User: The target is a nucleotidyltransferase domain-containing protein from Gammaproteobacteria.

Target sequence: MNNFEIRTGLKDRHHRQLIQILTQTKHLDGALLFGSRAIGTYKDSSDIDIALEGNDLGINDLASVIDQLDQTTIPYKVDVLIKHQIENPDLIDHIEKHGIRLL

Starting nanobody, numbered sequentially along the chain: QVQLVESGGALVQPGGSLRLSCAASGFSSRIYYMRWYRQAPGKEREWVAAIVPELDVITYEDSVKGRFTISRDDARNTVYLQMNSLKPEDTAVYYCAAKPRVRVGGVPRIKDYLHWGQGTQVTVSS

A model of the two together, with the target as the first chain:
Amino acid sequence: MNNFEIRTGLKDRHHRQLIQILTQTKHLDGALLFGSRAIGTYKDSSDIDIALEGNDLGINDLASVIDQLDQTTIPYKVDVLIKHQIENPDLIDHIEKHGIRLL
Amino acid sequence: QVQLVESGGALVQPGGSLRLSCAASGFSSRIYYMRWYRQAPGKEREWVAAIVPELDVITYEDSVKGRFTISRDDARNTVYLQMNSLKPEDTAVYYCAAKPRVRVGGVPRIKDYLHWGQGTQVTVSS
Repeated sequence: MNNFEIRTGLKDRHHRQLIQILTQTKHLDGALLFGSRAIGTYKDSSDIDIALEGNDLGINDLASVIDQLDQTTIPYKVDVLIKHQIENPDLIDHIEKHGIRLL
Repeated sequence: QVQLVESGGALVQPGGSLRLSCAASGFSSRIYYMRWYRQAPGKEREWVAAIVPELDVITYEDSVKGRFTISRDDARNTVYLQMNSLKPEDTAVYYCAAKPRVRVGGVPRIKDYLHWGQGTQVTVSS
């Protein structure tokens, strides 16, 4: 019943699982939800799109996050990327305009 | 103006205990996200423990699990780190860093970056 679940469609238990994984990520400074769940156009089966923030994030951090996500009960695809590695200006603009802060 | 002040650092013998405090002032609301970090001489800063209070999420770095406990006192806007069974390798300056919830144009937000304290020295030596 919280406002985050209403806005994003992300169930409380999955939100907590996601946050637990993110807080364990060594070089993570922050994280943003983007895509359909950030703008409210999601369907029940929509992906969860996450941009990771951190100047020292690298491929090992990303692999660790993905491996841990695979062990959760989250039934949707979780797409994870490193924000400072994004080259597509439309995606950067979307994240900056519509991103919802996870951490 | 947001400020974080660490306290409780001391010299202790191996096997001893310390409790560190991180007191927040200038926050308009509760701490949303807080981490304890530490940095030993000549080493990179490493995270130690994290808390997201409203989600009941607490996490620990592997080398401190079972020995360190993070907790909070909402009335004092303070977060604690209880450190038990201290080892020489726990010697470091300990920092707290936090993101508060704020309101921008009436909308609740979480700050984009961590606010940092100035650190407190913990030394574990016989």

Every structure and every shift in binding here comes from prediction, not measurement. What does Y33R do in the nanobody?

Advisor: Y33R is computed to be strongly unfavorable. In the parent, meaning the best design so far, Y33 of CDR1 rests against the target's L103. With arginine there, the nanobody cannot be placed reliably on the target, so there are no new contacts to inspect. A flexible, charged side chain is probably a poor substitute for an aromatic ring beside leucine.

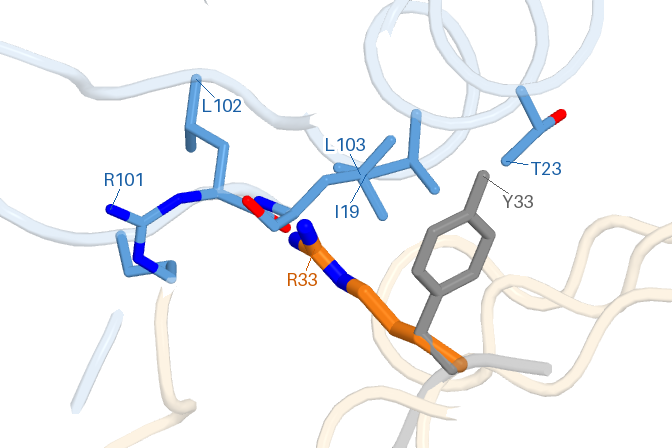
Y33R is overlaid on the parent's pose, with the old side chain gray, the new one orange, and target residues I19, T23, R101, L102 and L103 blue. Dashes in these pictures mark polar contacts in a single prediction; a bond that most other predictions lack is treated as absent in the text.

User: What about A50R, in CDR2?

Advisor: The modelled interface deteriorates sharply with A50R. The parent's A50 sets its methyl group against the target's T23, whereas the mutant has no trustworthy binding arrangement. Arginine is far longer than alanine and may simply not fit there.

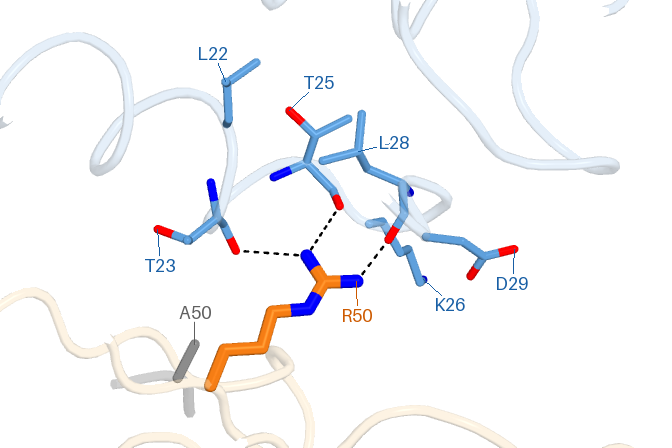
A50R is shown with target residues L22, T23, T25, K26, L28 and D29.

User: And A50V at the same position?

Advisor: A50V is also computed to be highly unfavorable. Alanine's contact with the target's T23 again gives way to a complex too uncertain to interpret. Valine is uncharged and only modestly larger, so the two mutants together suggest that space is the limit at this position.

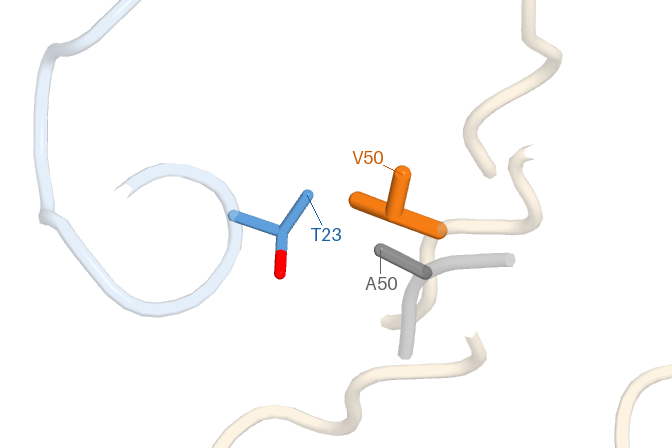
A50V appears beside the target's T23.

User: How does I110E fare in CDR3?

Advisor: With I110E, the modelled interface deteriorates greatly. I110 lies against the target's R101, but the glutamate finds no lasting partner, although its charge is opposite to arginine's. Elsewhere, the binder's R35 gains a hydrogen bond to the backbone of target L22, the binder's L55 backbone bonds to target R16, and the binder's L114 meets target D29. These additions apparently do not make up for the lost isoleucine packing.

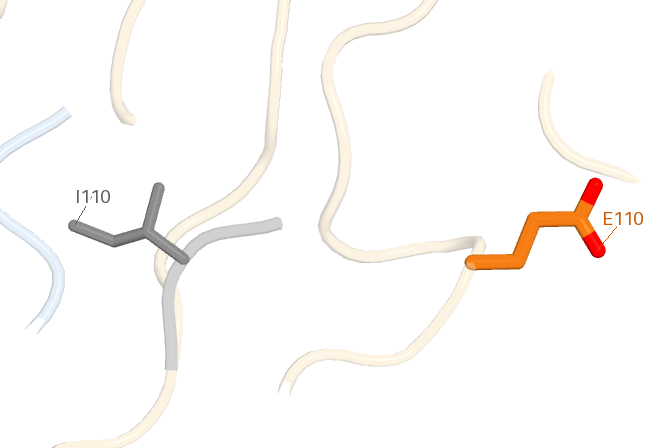
I110E is shown with the parent overlaid on the mutant's pose and no target residue near enough to draw.

User: What happens when K99D reverses a charge in CDR3?

Advisor: K99D is computed to be very unfavorable. K99 hydrogen-bonds to the target's backbone at D29 and L103 and leans on L103, while sitting near the like charge of target R101. Aspartate might seem to relieve that repulsion, yet the mutant yields no dependable pose. The lysine's reach and its ability to donate hydrogen bonds, both missing in aspartate, probably matter more than the nearby charge.

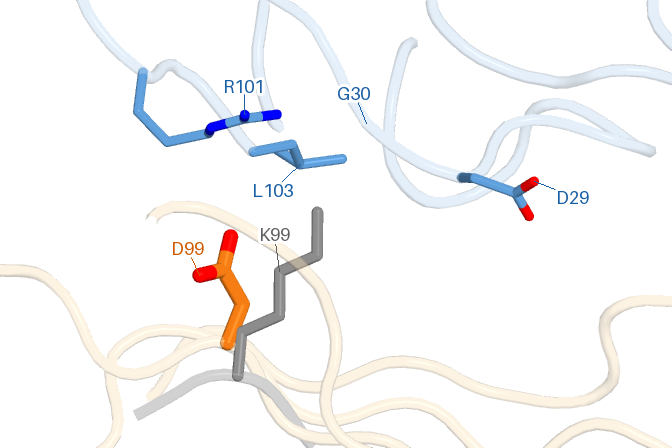
K99D is drawn among target residues D29, G30, R101 and L103.

User: What does L114F do, further along CDR3?

Advisor: The modelled interface improves with L114F, and this mutant becomes the parent. L114 has no consistent contact with the target, whereas F114 lies against the target's D29. The binder's Y33 also picks up contact with target T23. The larger, flat ring plausibly reaches surface that leucine cannot cover steadily. Even a charged residue such as aspartate offers backbone and carbon atoms to pack against.

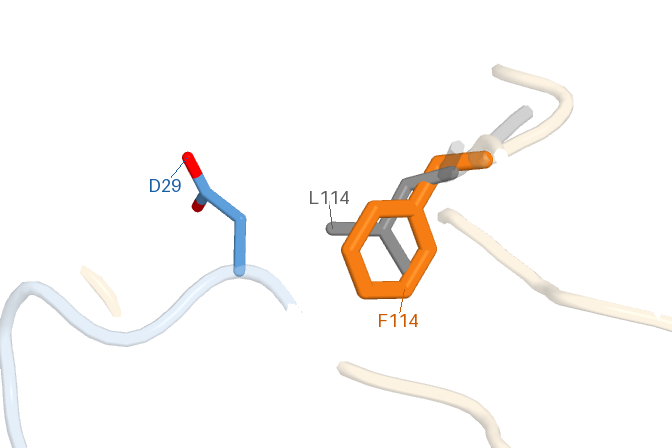
L114F is shown next to the target's D29.

User: How about D112P in the same loop?

Advisor: D112P is computed to be favorable, so the parent now carries D112P+L114F. D112 packs against the target's R101 and forms a salt bridge with it, while proline only grazes that residue. The binder's V57 gains contact with target R16, and the binder's T59 loses its packing against target T23. These contacts do not readily explain the gain. Proline restricts the backbone and might hold CDR3 in a useful shape, but that is conjecture.

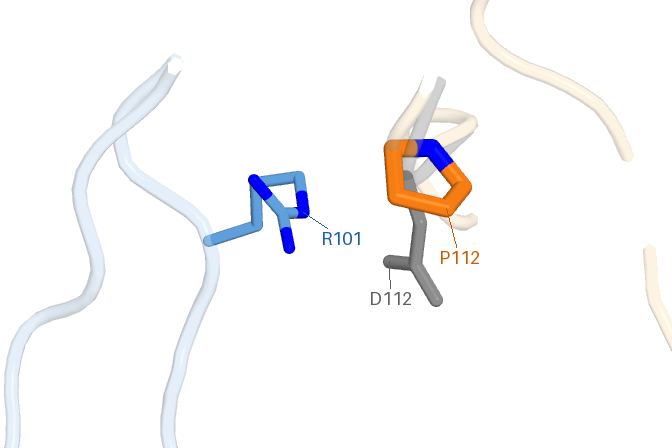
D112P appears with the target's R101.

User: What comes of I110W on this parent?

Advisor: I110W makes the modelled interface deteriorate severely. Isoleucine's packing against the target's R101 disappears, and tryptophan settles on no other target residue. The binder's Y32 also loses its packing against target L103. Since glutamate and tryptophan both give up the arginine contact, the position seems to need a nonpolar side chain of about isoleucine's size and shape.

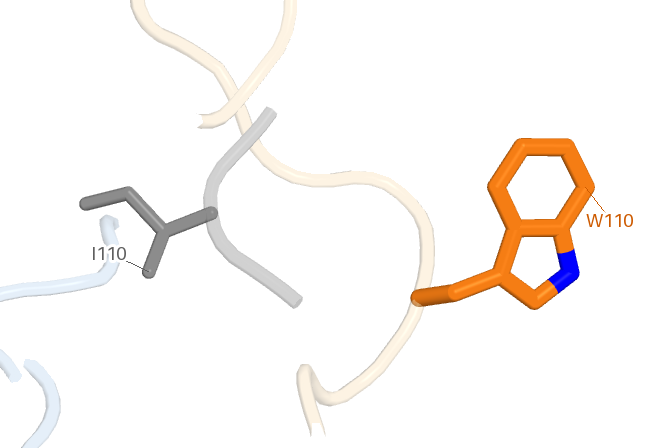
I110W is shown with the parent superimposed on the mutant's pose, without any target residue in drawing range.

User: And L55D, back in CDR2?

Advisor: L55D is computed to be unfavorable by a wide margin. L55 spreads across H15, R16 and I19 on a target helix. Aspartate trades all that packing for a hydrogen bond to H15, and the binder's V57 loses touch with target R16. A short, charged side chain probably covers too little of the helix and is costly to shield from water.

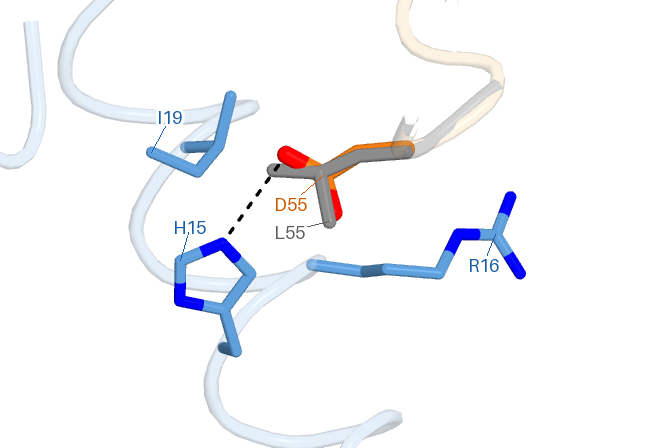
L55D is drawn with target residues H15, R16 and I19.

User: What is the effect of P112E?

Advisor: The modelled interface deteriorates steeply with P112E. Where proline only brushes the target's R101, glutamate packs against it, though without the salt bridge that aspartate makes. The binder's T59 also regains its packing against target T23, so the contacts alone do not account for the loss. The order of proline, then aspartate, then the more flexible glutamate is not directly tested on a single parent, but the results suggest that loop shape matters more here than negative charge.

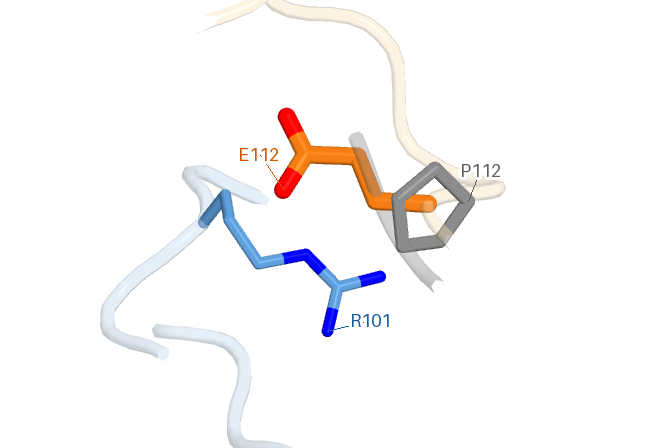
P112E is shown beside the target's R101.

User: How does Y32R in CDR1 turn out?

Advisor: Y32R is computed to be strongly unfavorable. Y32 hydrogen-bonds to the backbone of the target's L102 and packs against both L102 and L103. Arginine keeps the hydrogen bond but loses the packing. The binder's I110 also comes away from target R101, while its T59 gains packing against target T23. The ring's coverage of the leucines therefore looks important, beyond the hydrogen bond alone.

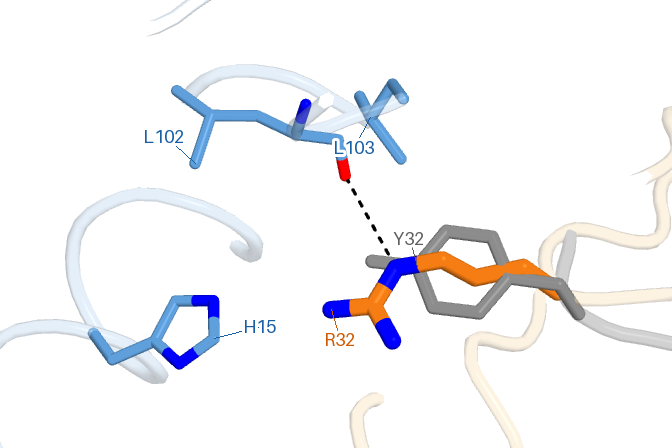
Y32R appears with target residues H15, L102 and L103.

User: What about its neighbor, with Y33S?

Advisor: With Y33S, the modelled interface deteriorates heavily. The parent's Y33 spans the target's T23 and L103, whereas serine hardly reaches L103. The binder's A50 and T59 both gain packing against target T23, without rescuing the mutant. Serine is likely too small to fill the space between the target's helix and strand.

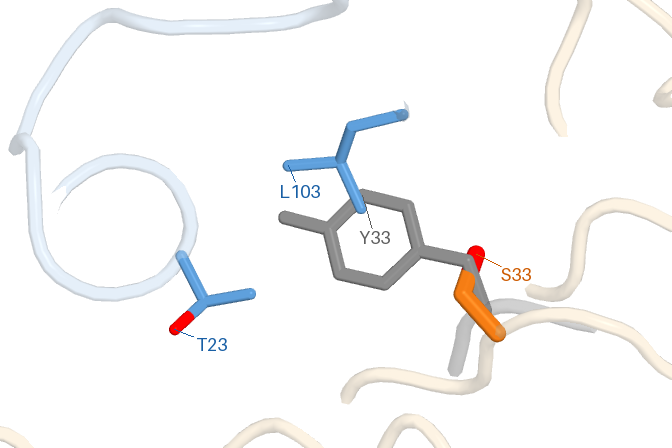
Y33S is drawn with the target's T23 and L103.

User: And Y33F?

Advisor: Y33F is computed to be favorable, and it joins D112P+L114F in the parent. Phenylalanine keeps tyrosine's packing against the target's T23 and L103. Nearby, contacts seen in the starting design return: the binder's R35 hydrogen-bonds to the backbone of target T23 and T25, and its framework residue W47 rests on target K26. Taken with arginine and serine, this suggests that the ring is what the site needs, and that dropping the hydroxyl lets the neighbors settle more closely.

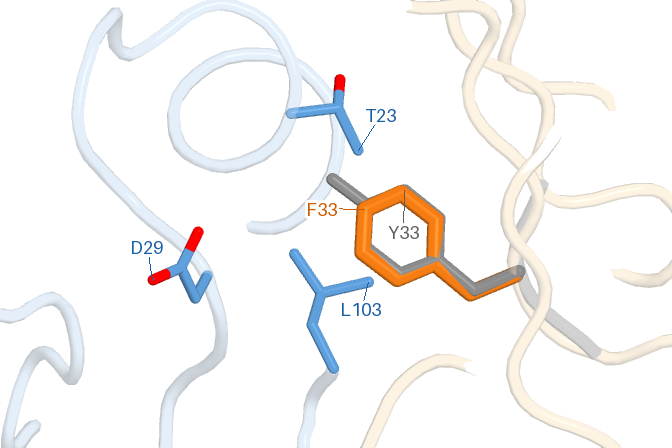
Y33F is shown among target residues T23, D29 and L103.

User: What does L55Q do?

Advisor: L55Q leaves the modelled interface about as good as before, and the parent keeps leucine. Glutamine still packs against the target's H15 and I19. It gives up packing against target R16, but hydrogen-bonds to that residue through its backbone and also bonds to H15. Compared with aspartate, this suggests that a polar side chain is acceptable if it is neutral and long enough to cover the helix.

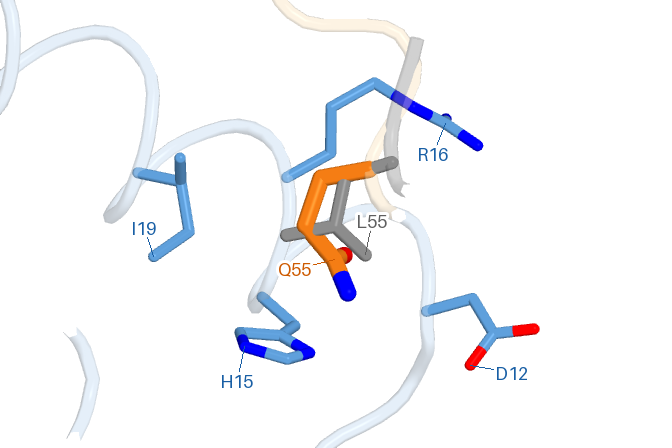
L55Q appears with target residues D12, H15, R16 and I19.

User: How does V52K fare, also in CDR2?

Advisor: V52K is computed to be highly unfavorable. V52 makes a hydrophobic contact with the target's I19, and with lysine no reliable complex emerges. A long, charged side chain probably cannot be accommodated against this nonpolar part of the helix.

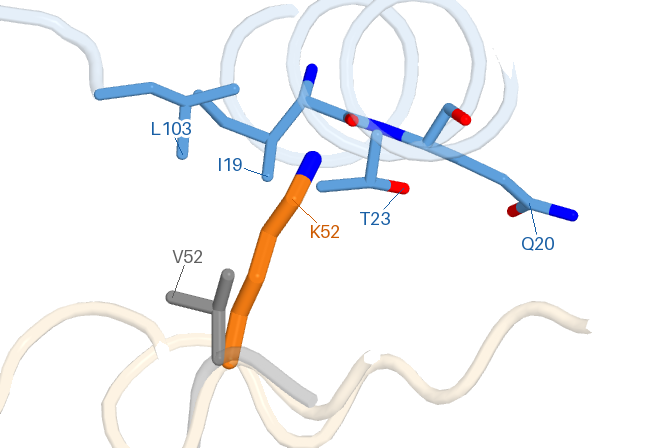
V52K is overlaid on the parent's pose, with target residues I19, Q20, T23 and L103.

User: What happens with V57I in that loop?

Advisor: V57I is computed to be roughly neutral and is not carried forward. Isoleucine touches the same target residues as valine, namely R16, I19 and Q20. The binder's L55 gains a backbone hydrogen bond to target R16, while its V52 loses contact with target I19. The extra carbon seems to be absorbed by small adjustments that offset one another.

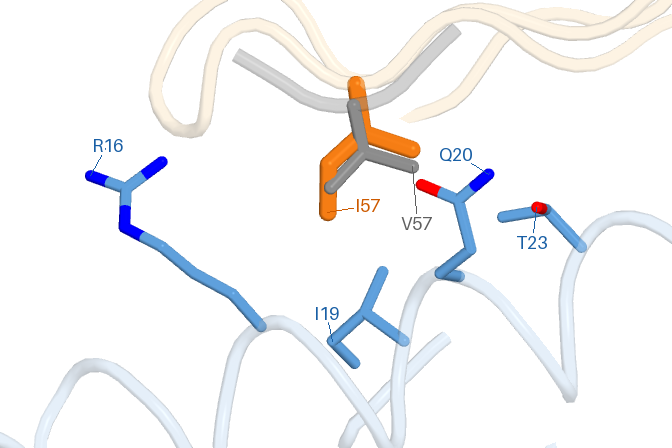
V57I is drawn with target residues R16, I19, Q20 and T23.

User: And K111R, in CDR3?

Advisor: The modelled interface is essentially unchanged by K111R, so the parent stays as it is. Lysine and arginine each make only glancing contact with the target's R101. Keeping the same charge at such a peripheral position plausibly changes little.

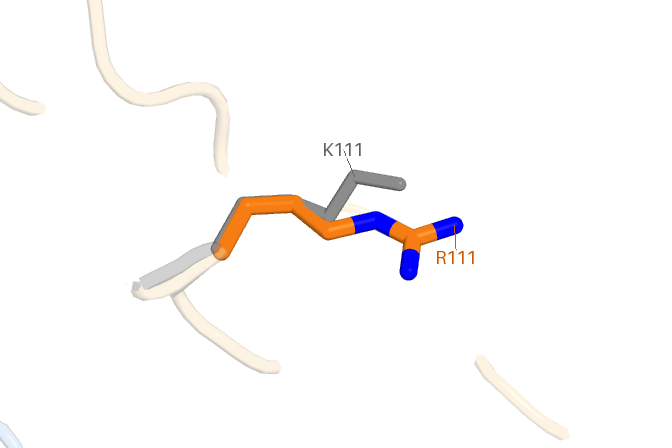
K111R is shown with no target residue close enough to draw.

User: Which design is best overall, and what does this target want from a binder?

Advisor: The best is Y33F+D112P+L114F, with this sequence: QVQLVESGGALVQPGGSLRLSCAASGFSSRIYFMRWYRQAPGKEREWVAAIVPELDVITYEDSVKGRFTISRDDARNTVYLQMNSLKPEDTAVYYCAAKPRVRVGGVPRIKPYFHWGQGTQVTVSS

Its interface is confidently modelled, and its predicted binding is far better than that of the starting nanobody.

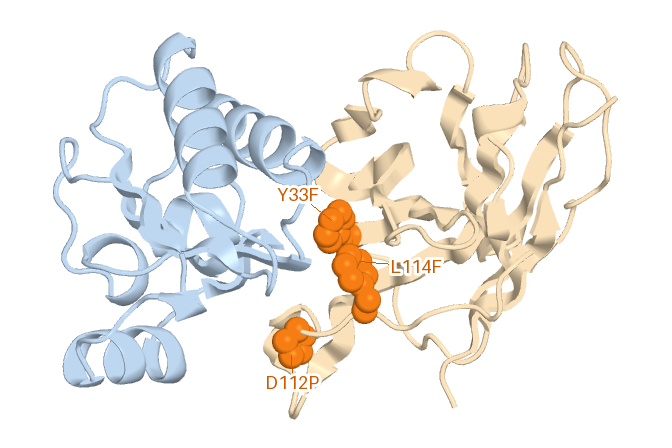
The whole final complex is shown with the target pale blue, the binder pale orange, and the side chains of Y33F+D112P+L114F as orange spheres.

The predictions favor a binder that covers the target's helix from H15 to Q24 and its strand from R101 to L103, while hydrogen-bonding to exposed backbone. In CDR1 they favor aromatic rings: Y32 over target L102 and L103, and F33 between target T23 and L103. Long hydrogen-bond donors on the binder serve the backbone, with K99 reaching target D29 and L103, and R35 reaching target T23, T25 and L28. The binder's W47 and T59 add contacts around target Q24, although no edit tests them or R35.

Along the helix, the predictions favor a very small residue at binder position 50 and aliphatic side chains at 52, 55 and 57, with glutamine tolerated at 55 and isoleucine at 57. In CDR3 they favor I110 and P112, both of which lie against target R101 in the final model, and F114 against target D29.

They disfavor added bulk at binder positions 50 and 110, loss of the rings at 32 and 33, and charged replacements for the nonpolar packing residues. They also disfavor introducing acidic residues at 99, 110 or 112, even with the target's R101 nearby. At this site, fit and backbone hydrogen bonding appear to count for more than pairing opposite charges.